# Design review: a nanobody against a Micromonospora acyltransferase

The target was an acyltransferase from Micromonospora, possibly a single domain of the enzyme.

Target sequence: MTPQRDPAAIARAARLVRRVLVPYHRARVVGLDRIPAGPALFVGNHNGGFYTGDTYLFGAAVHRSRGLADTPWVLTHNLGLTLLGRWLRPLGAVPADLATAAALLDRGDKVLVYPGSDADGARRWTQRRRVVFEGRVGHARLAVACGVPVVPIAAAGAHNTAIVLHDGAAVARLLGTRRRLRLARWPLLLSVPWGLTFLPSVPYLPLPVRITIVVGPPIHFDRHGADAAADEVYVRSCAARVLAAVQSLLDAAG

Starting nanobody (VHH): EVQLVESGGGLVQAGGSLRLSCAASGFTVSSYIMDWYRQAPGKQRVVVASIGRSGKPSYSNSVKGRFTISRDNAKNTVYLQMNSLKPEDTAVYYCAADNGKGSIFGKLYWGQGTQVTVSS

Folding the sequences together gives this model.
């Protein structure tokens, strides 16, 4: 089944992000001009629990500067699709399987993945600036198999917002009312692998930390196709290059 | 639960040989892609050899011709035969297992590592 997304829903979400999240985090996205034409795999760090405002900030920035065709599909953990799929699938959330991702890349789309997003449980605050992909190589195998560049991205500051919740009164009015659904007033723009974990707010909202997202230079692999993707040592060396690039961007963004 | 236990490390003179073993439990080694990585002091961990589910090996250029990865399915163990050792091969060697399923989020499992020291 070919994945589908809703351009109107994406445009509305991008406007909401610009009106609410960008001013709240004083957000910057640097290096959008580095994004190549055609298919590409964005690979990013995701170091802060369930709050993933950096994903929405990045997607909205790409949508505004480069249009829908360059706006990435987001590889999403099955749990997040089970719980929040009704709202996330129209925005371009898709299952994180190789066949789905390859199909999107082969038709010329951009795809975004966070290889370390489900590794939060054991590494709380001691290593929050260290990029951890747990040795995963699937993203590198995908890019090599499809012959697409990897565009590393890093989000600085996002790990400090994992427990900081905005009292999203304005956002709650836009998404529906707490009175009707008995839900907390705050954005439904959180998170993959995304349980709806909301707190009524205030204990987690004292610091609207600044978020800066940096897009790195594209990584082009010198081999591609099925034979290269079957070379396990090559794939693992490519994965190591991607990890180092994301880590370097995070370090530089300070 | 998946566990990997490396053994066979130690001190050896340049030109010598060592054989590392990785005993696996909780899964069948022939069902996984099995790797050897190494990490030299102050350097990043890099892959040196891998054996696929079919049994096809691959090697980094730095060890090709000197190292041989193999597995014994009956003992559920993977080996790294290291010949013609050089001082630059000094590192902690790690066994890793990759189930290779179709998910981007497929998890790698790591052993604790075994030290190899090659003296000149």
């Amino acid at each position: 089944m070919t994945p589908q997304r809703d351009p109107a829903a994406i445009a509305r979400a991008a406007r909401l992000v610009r009106r609410v999240l960008v001013p709240y985090h004083r957000a910057r996205v640097v290096g959008l001009d580095r994004i190549p034409a055609g298919p590409a795999l964005f690979v990013g760090n995701h170091n802060g629990g369930f709050y993933t405002g950096d994903t929405y900030l990045f997607g909205a920035a790409v949508h505004r500067s480069r249009g829908l065709a360059d706006t990435p599909w987001v590889l999403t953990h099955n749990l997040g699709l089970t719980l929040l799929g009704r709202w996330l699938r129209p925005l371009g959330a898709v299952p994180a399987d190789l066949a789905t991702a390859a199909a999107l890349l082969d038709r010329g789309d951009k795809v975004l993945v966070y290889p370390g997003s489900d590794a939060d449980g054991a590494r709380r605050w001691t290593q929050r600036r260290r990029v951890v992909f747990e040795g995963r190589v699937g993203h590198a195998r995908l890019a090599v198999a499809c012959g697409v560049p990897v565009v590393p991205i890093a989000a600085a500051g996002a790990h400090n917002t994992a427990i900081v919740l905005h009292d999203g009164a304005a956002v709650a009015r836009l998404l529906g009312t707490r009175r009707r659904l008995r839900l907390a007033r705050w954005p439904l723009l959180l998170s993959v692998p995304w349980g709806l974990t909301f707190l009524p707010s205030v204990p987690y909202l004292p610091l609207p930390v600044r978020i800066t997202i940096v897009v790195g230079p594209p990584i082009h692999f010198d081999r591609h196709g099925a034979d290269a993707a079957a070379d396990e040592v090559y794939v693992r060396s490519c994965a190591a290059r991607v990890l180092a690039a994301v880590q370097s961007l995070l370090d530089a963004a300070g | 639960e998946v566990q990997l236990v490396e053994s066979g490390g130690g001190l050896v003179q340049a030109g010598g040989s060592l054989r590392l073993s990785c005993a696996a439990s909780g899964f069948t080694v022939s069902s996984y892609i099995m790797d050897w990585y190494r990490q030299a002091p102050g350097k990043q961990r890099v892959v040196v050899a891998s054996i696929g589910r079919s049994g096809k090996p691959s090697y980094s250029n730095s060890v090709k011709g000197r190292f041989t990865i193999s597995r014994d399915n009956a003992k559920n163990t993977v080996y790294l035969q290291m010949n013609s050792l050089k001082p630059e091969d000094t590192a902690v060697y790690y066994c890793a297992a990759d189930n290779g399923k179709g998910s981007i989020f497929g998890k790698l499992y790591w052993g604790q590592g075994t030290q190899v020291t090659v003296s000149s």

The site combined a largely nonpolar pocket (target Leu75, Ala96, Leu98, Gly138 and Leu142), the stretch from Glu134 to Arg141, and a helical face bearing Glu232, Val233 and Arg236. Residues are numbered sequentially along each chain, not by an antibody scheme. All structures and outcomes here were predicted computationally, and none was verified experimentally.

## 1. Gly102Phe and Leu108Tyr

The mutant carrying Gly102Phe and Leu108Tyr in CDR3 badly underperformed in silico against the parent, meaning the best design so far. Binder Gly102 had shared a backbone hydrogen bond with target Leu98, and binder Leu108 had rested against target Gly135. The mutant could not be placed reliably. Added bulk may have distorted the loop, but neither change was tested alone.

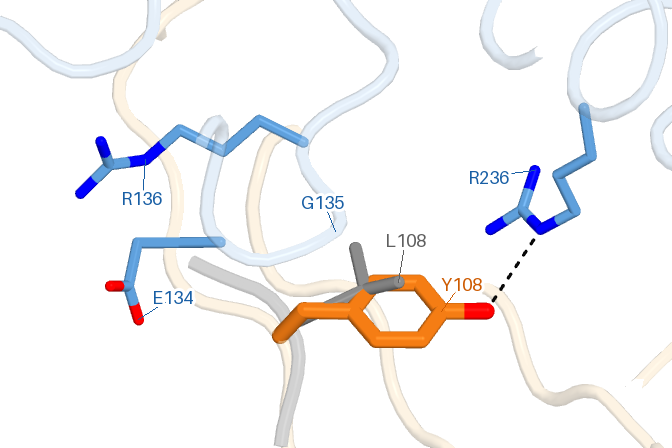
Leu108Tyr with target Glu134, Gly135, Arg136 and Arg236; close-ups show the old side chain in gray, the new one in orange and target residues in blue. The close-ups each come from a single predicted structure, whose polar contacts are dashed; the text follows the consensus of the predictions, so the two can differ.

## 2. Gly102Glu and Ile104Ala

Combining Gly102Glu and Ile104Ala in CDR3 was expected to give a much weaker binder. Binder Ile104 had filled the nonpolar pocket and formed a backbone hydrogen bond with target Ala96. No dependable binding mode remained. Alanine probably left the pocket underfilled, although glutamate could also have disturbed the backbone bond to target Leu98.

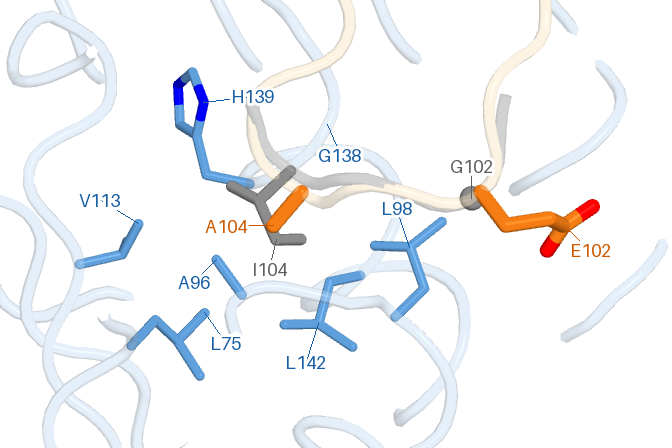
Ile104Ala and Gly102Glu with target residues including Leu75, Ala96, Leu98 and Leu142.

## 3. Ile33Asp

Ile33Asp, in CDR1, fell far below the parent in silico. The isoleucine had lain against target Glu232, and the mutant's placement was uncertain. Aspartate plausibly gave up that packing while bringing two negative charges together.

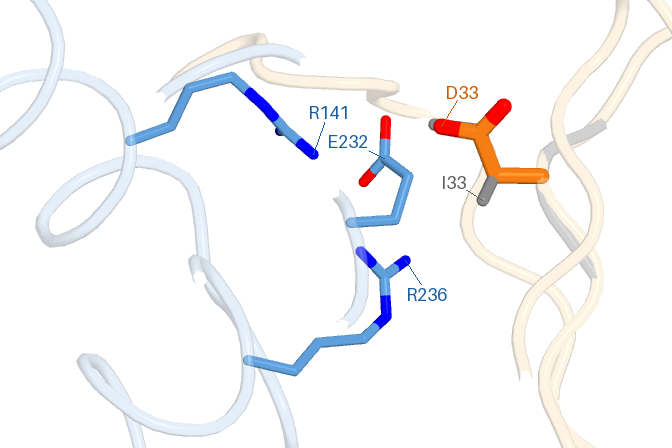
Ile33Asp laid onto the parent's pose, with target Arg141, Glu232 and Arg236.

## 4. Gly106Ser

Gly106Ser outperformed the parent in silico and was carried forward. This CDR3 position only grazed target Arg136 before and after, so the contacts did not explain the gain. Serine may have made the loop less floppy.

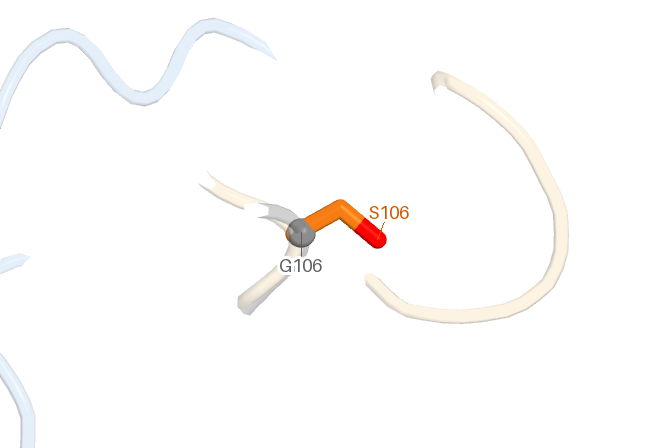
Gly106Ser, with no target residue near enough to be drawn.

## 5. Ile33Thr and Tyr59Trp

With Ile33Thr in CDR1 and Tyr59Trp in CDR2, the nanobody was expected to be a far weaker binder. Binder Ile33 had leaned on target Glu232, whereas binder Tyr59 had only brushed target Val233. No reliable complex emerged. Either threonine's smaller nonpolar surface or tryptophan's bulk could have been responsible.

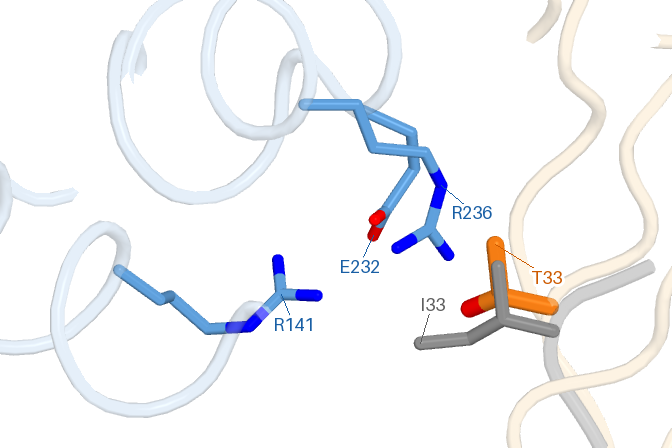
Ile33Thr with target Arg141, Glu232 and Arg236.

## 6. Ser58Phe

The CDR2 change Ser58Phe underperformed by a wide margin in silico. Serine had sat against target Val233 and hydrogen-bonded to its backbone, while the mutant found no convincing position. Phenylalanine lacks the hydroxyl and was probably too large for such a close approach.

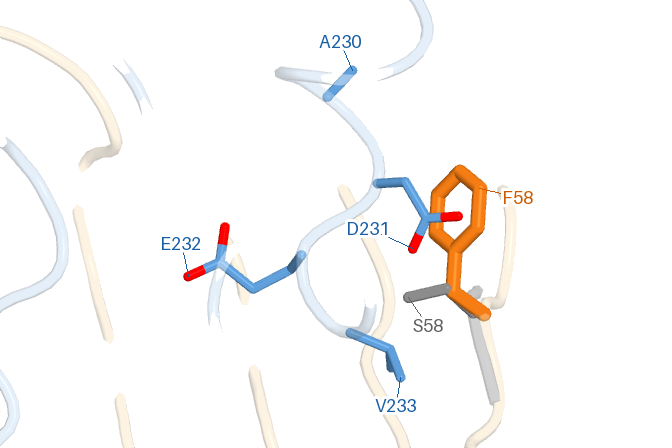
Ser58Phe with target Ala230, Asp231, Glu232 and Val233.

## 7. Tyr32Phe and Ser103Pro

A much weaker binder was predicted from Tyr32Phe in CDR1 together with Ser103Pro in CDR3. Binder position 32 had no consistent target contact in either form. Binder Ser103 had hydrogen-bonded to the backbone of target Ala96, which proline merely skimmed, though binder Phe105 gained contact with target Arg136. Proline may have strained the loop beside the pocket, but its effect was not isolated.

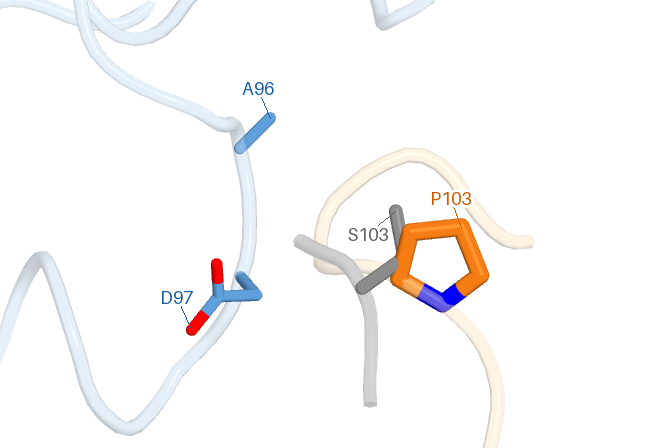
Ser103Pro with target Ala96 and Asp97.

## 8. Ser103Arg

Ser103Arg underperformed the parent in silico. The hydrogen bond to target Ala96 gave way to a glancing contact, and binder Ile104 lost its contact with target His139. Together with the proline mutant, this suggested that a small polar residue helped seat this part of CDR3.

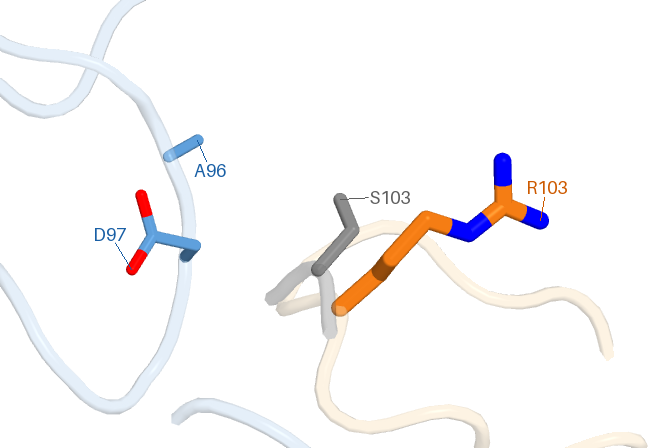
Ser103Arg with target Ala96 and Asp97.

## 9. Asp98Glu

The CDR3 mutant Asp98Glu was expected to be a stronger binder and became the parent, retaining Gly106Ser. Aspartate had formed a salt bridge with target Arg236. Glutamate, one methylene longer, bridged to target Arg141 as well, while remaining near the like charge of target Glu232. Binder Phe105 gained packing against target Arg136, and binder Ser103 lost its hydrogen bond to target Ala96. The extra reach probably outweighed that loss.

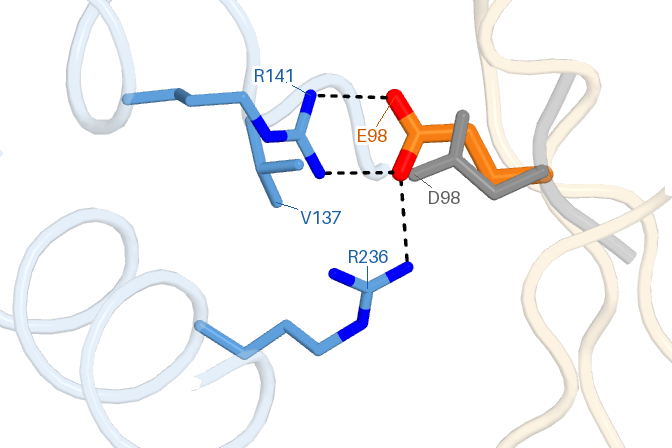
Asp98Glu with target Val137, Arg141 and Arg236.

## 10. Asp35Glu

Asp35Glu, in CDR1, greatly underperformed in silico. Aspartate had both pressed against target Arg236 and formed a salt bridge with it, but the mutant gave no trustworthy arrangement. The shorter acid apparently already fitted here, so lengthening it may have crowded the pair despite preserving the charge.

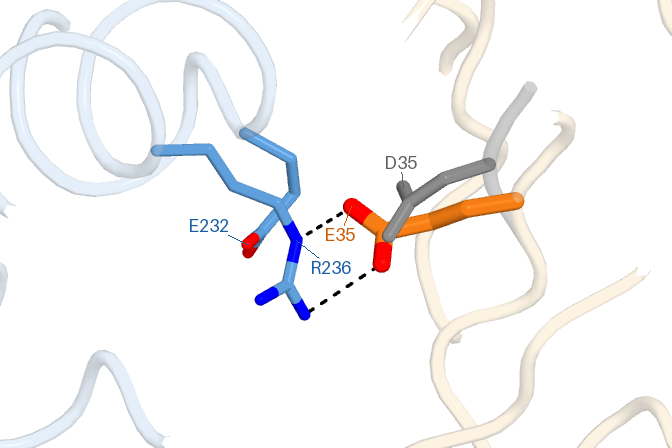
Asp35Glu with target Glu232 and Arg236.

## 11. Gly100Phe and Leu108Phe

Together, Gly100Phe and Leu108Phe in CDR3 outperformed the parent in silico, and both were kept. Binder Gly100 had made no lasting contact, whereas Phe100 lay against target Arg141. Binder Phe108 preserved leucine's contacts with target Gly135 and Val137 and added target Arg136 and Arg236. Aromatic rings can stack well against arginine, which may explain the gain, though neither change could be credited alone.

Elsewhere, binder Gln44 and Ser103 gained hydrogen bonds to the backbones of target Ala240 and Ala96, respectively. Binder Ser50 lost packing against target Glu232, as did binder Lys107 against target Arg136.

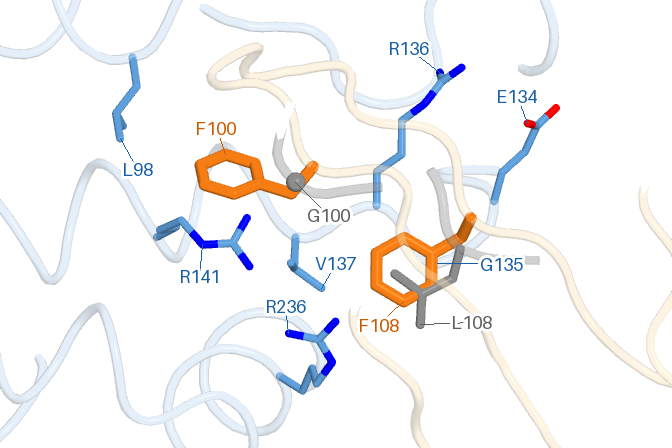
Leu108Phe and Gly100Phe with target residues including Gly135, Arg136, Val137, Arg141 and Arg236.

## 12. Lys107Pro

Lys107Pro in CDR3 roughly matched the parent in silico and was not adopted. Lysine had been near the like charge of target Arg178. Proline made no persistent contact, and binder Ile104 lost its contact with target Asp97. Any relief of repulsion was apparently small or offset.

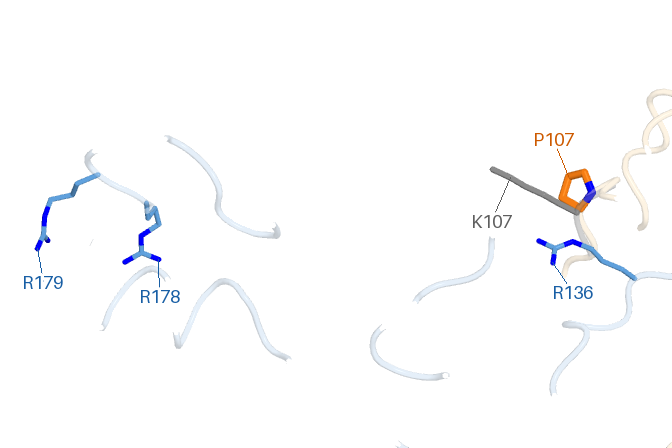
Lys107Pro with target Arg136, Arg178 and Arg179.

## 13. Ser50Asn and Phe100Glu

Pairing Ser50Asn in CDR2 with Phe100Glu in CDR3 was expected to weaken binding sharply. Binder Ser50 had lightly touched target Glu232, Val233 and Arg236, and binder Phe100 had rested on target Arg141. The mutant could not be positioned with confidence, even though glutamate might have complemented that arginine. Loss of the ring or crowding by asparagine could each account for this.

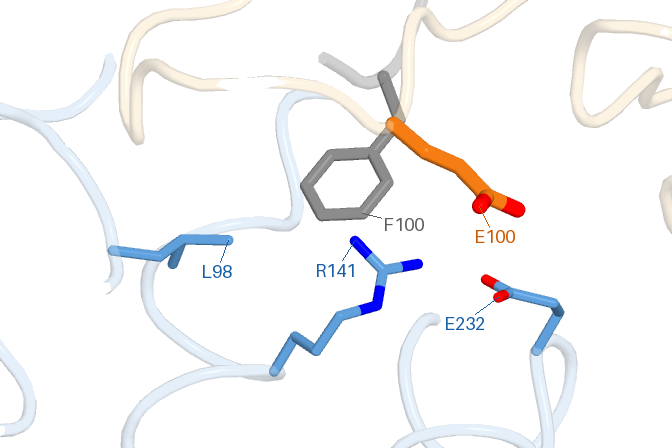
Phe100Glu with target Leu98, Arg141 and Glu232.

## 14. Ile33Lys and Ile104Phe

The mutant with Ile33Lys in CDR1 and Ile104Phe in CDR3 underperformed heavily in silico. The parent's isoleucines had contacted target Glu232 and the pocket, respectively, and no credible complex was found without them. Lysine's opposite charge to target Glu232 did not rescue the pair. It may have packed poorly, or phenylalanine may have overfilled the pocket.

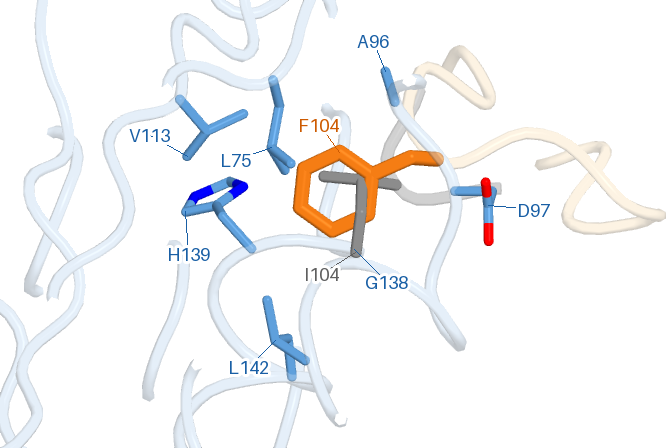
Ile104Phe with target residues including Leu75, Ala96, Val113 and Leu142.

## The resulting design and what the target favored

The best design was mutant 11, carrying Asp98Glu, Gly100Phe, Gly106Ser and Leu108Phe. It far outperformed the starting nanobody in silico, and its interface was predicted with confidence.

Final sequence: EVQLVESGGGLVQAGGSLRLSCAASGFTVSSYIMDWYRQAPGKQRVVVASIGRSGKPSYSNSVKGRFTISRDNAKNTVYLQMNSLKPEDTAVYYCAAENFKGSIFSKFYWGQGTQVTVSS

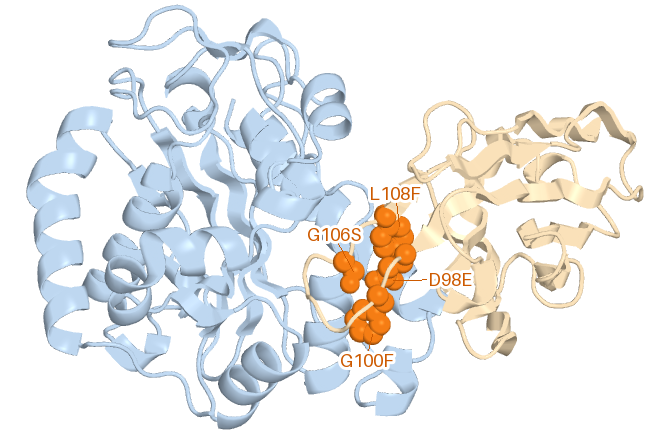
The whole final complex, with the target in pale blue, the binder in pale orange and side chains that differ from the start as orange spheres.

The predictions favored a CDR3 that placed Ile104 in the nonpolar pocket, with Phe105 against target His77 and Pro115. Just before them, small Gly102 and Ser103 hydrogen-bonded to the target backbone, and serine was preferred to glycine at binder position 106. Around target Arg141 and Arg236, they favored binder acids of matched length, aspartate at 35 and glutamate at 98, together with the phenylalanine pair at 100 and 108. Target Glu232 and Val233 were best met by the binder's nonpolar Ile33 and small Ser58. Framework Tyr37, Gln44, Val47 and Trp110 also made contact but were never varied.

The predictions argued against aspartate at binder position 33, a longer acid at 35, a bulky ring at 58 and arginine at 103. Replacing binder Gly102 or Ile104, or placing proline at 103 or glutamate at 100, also looked unfavorable, although that evidence came only from paired changes.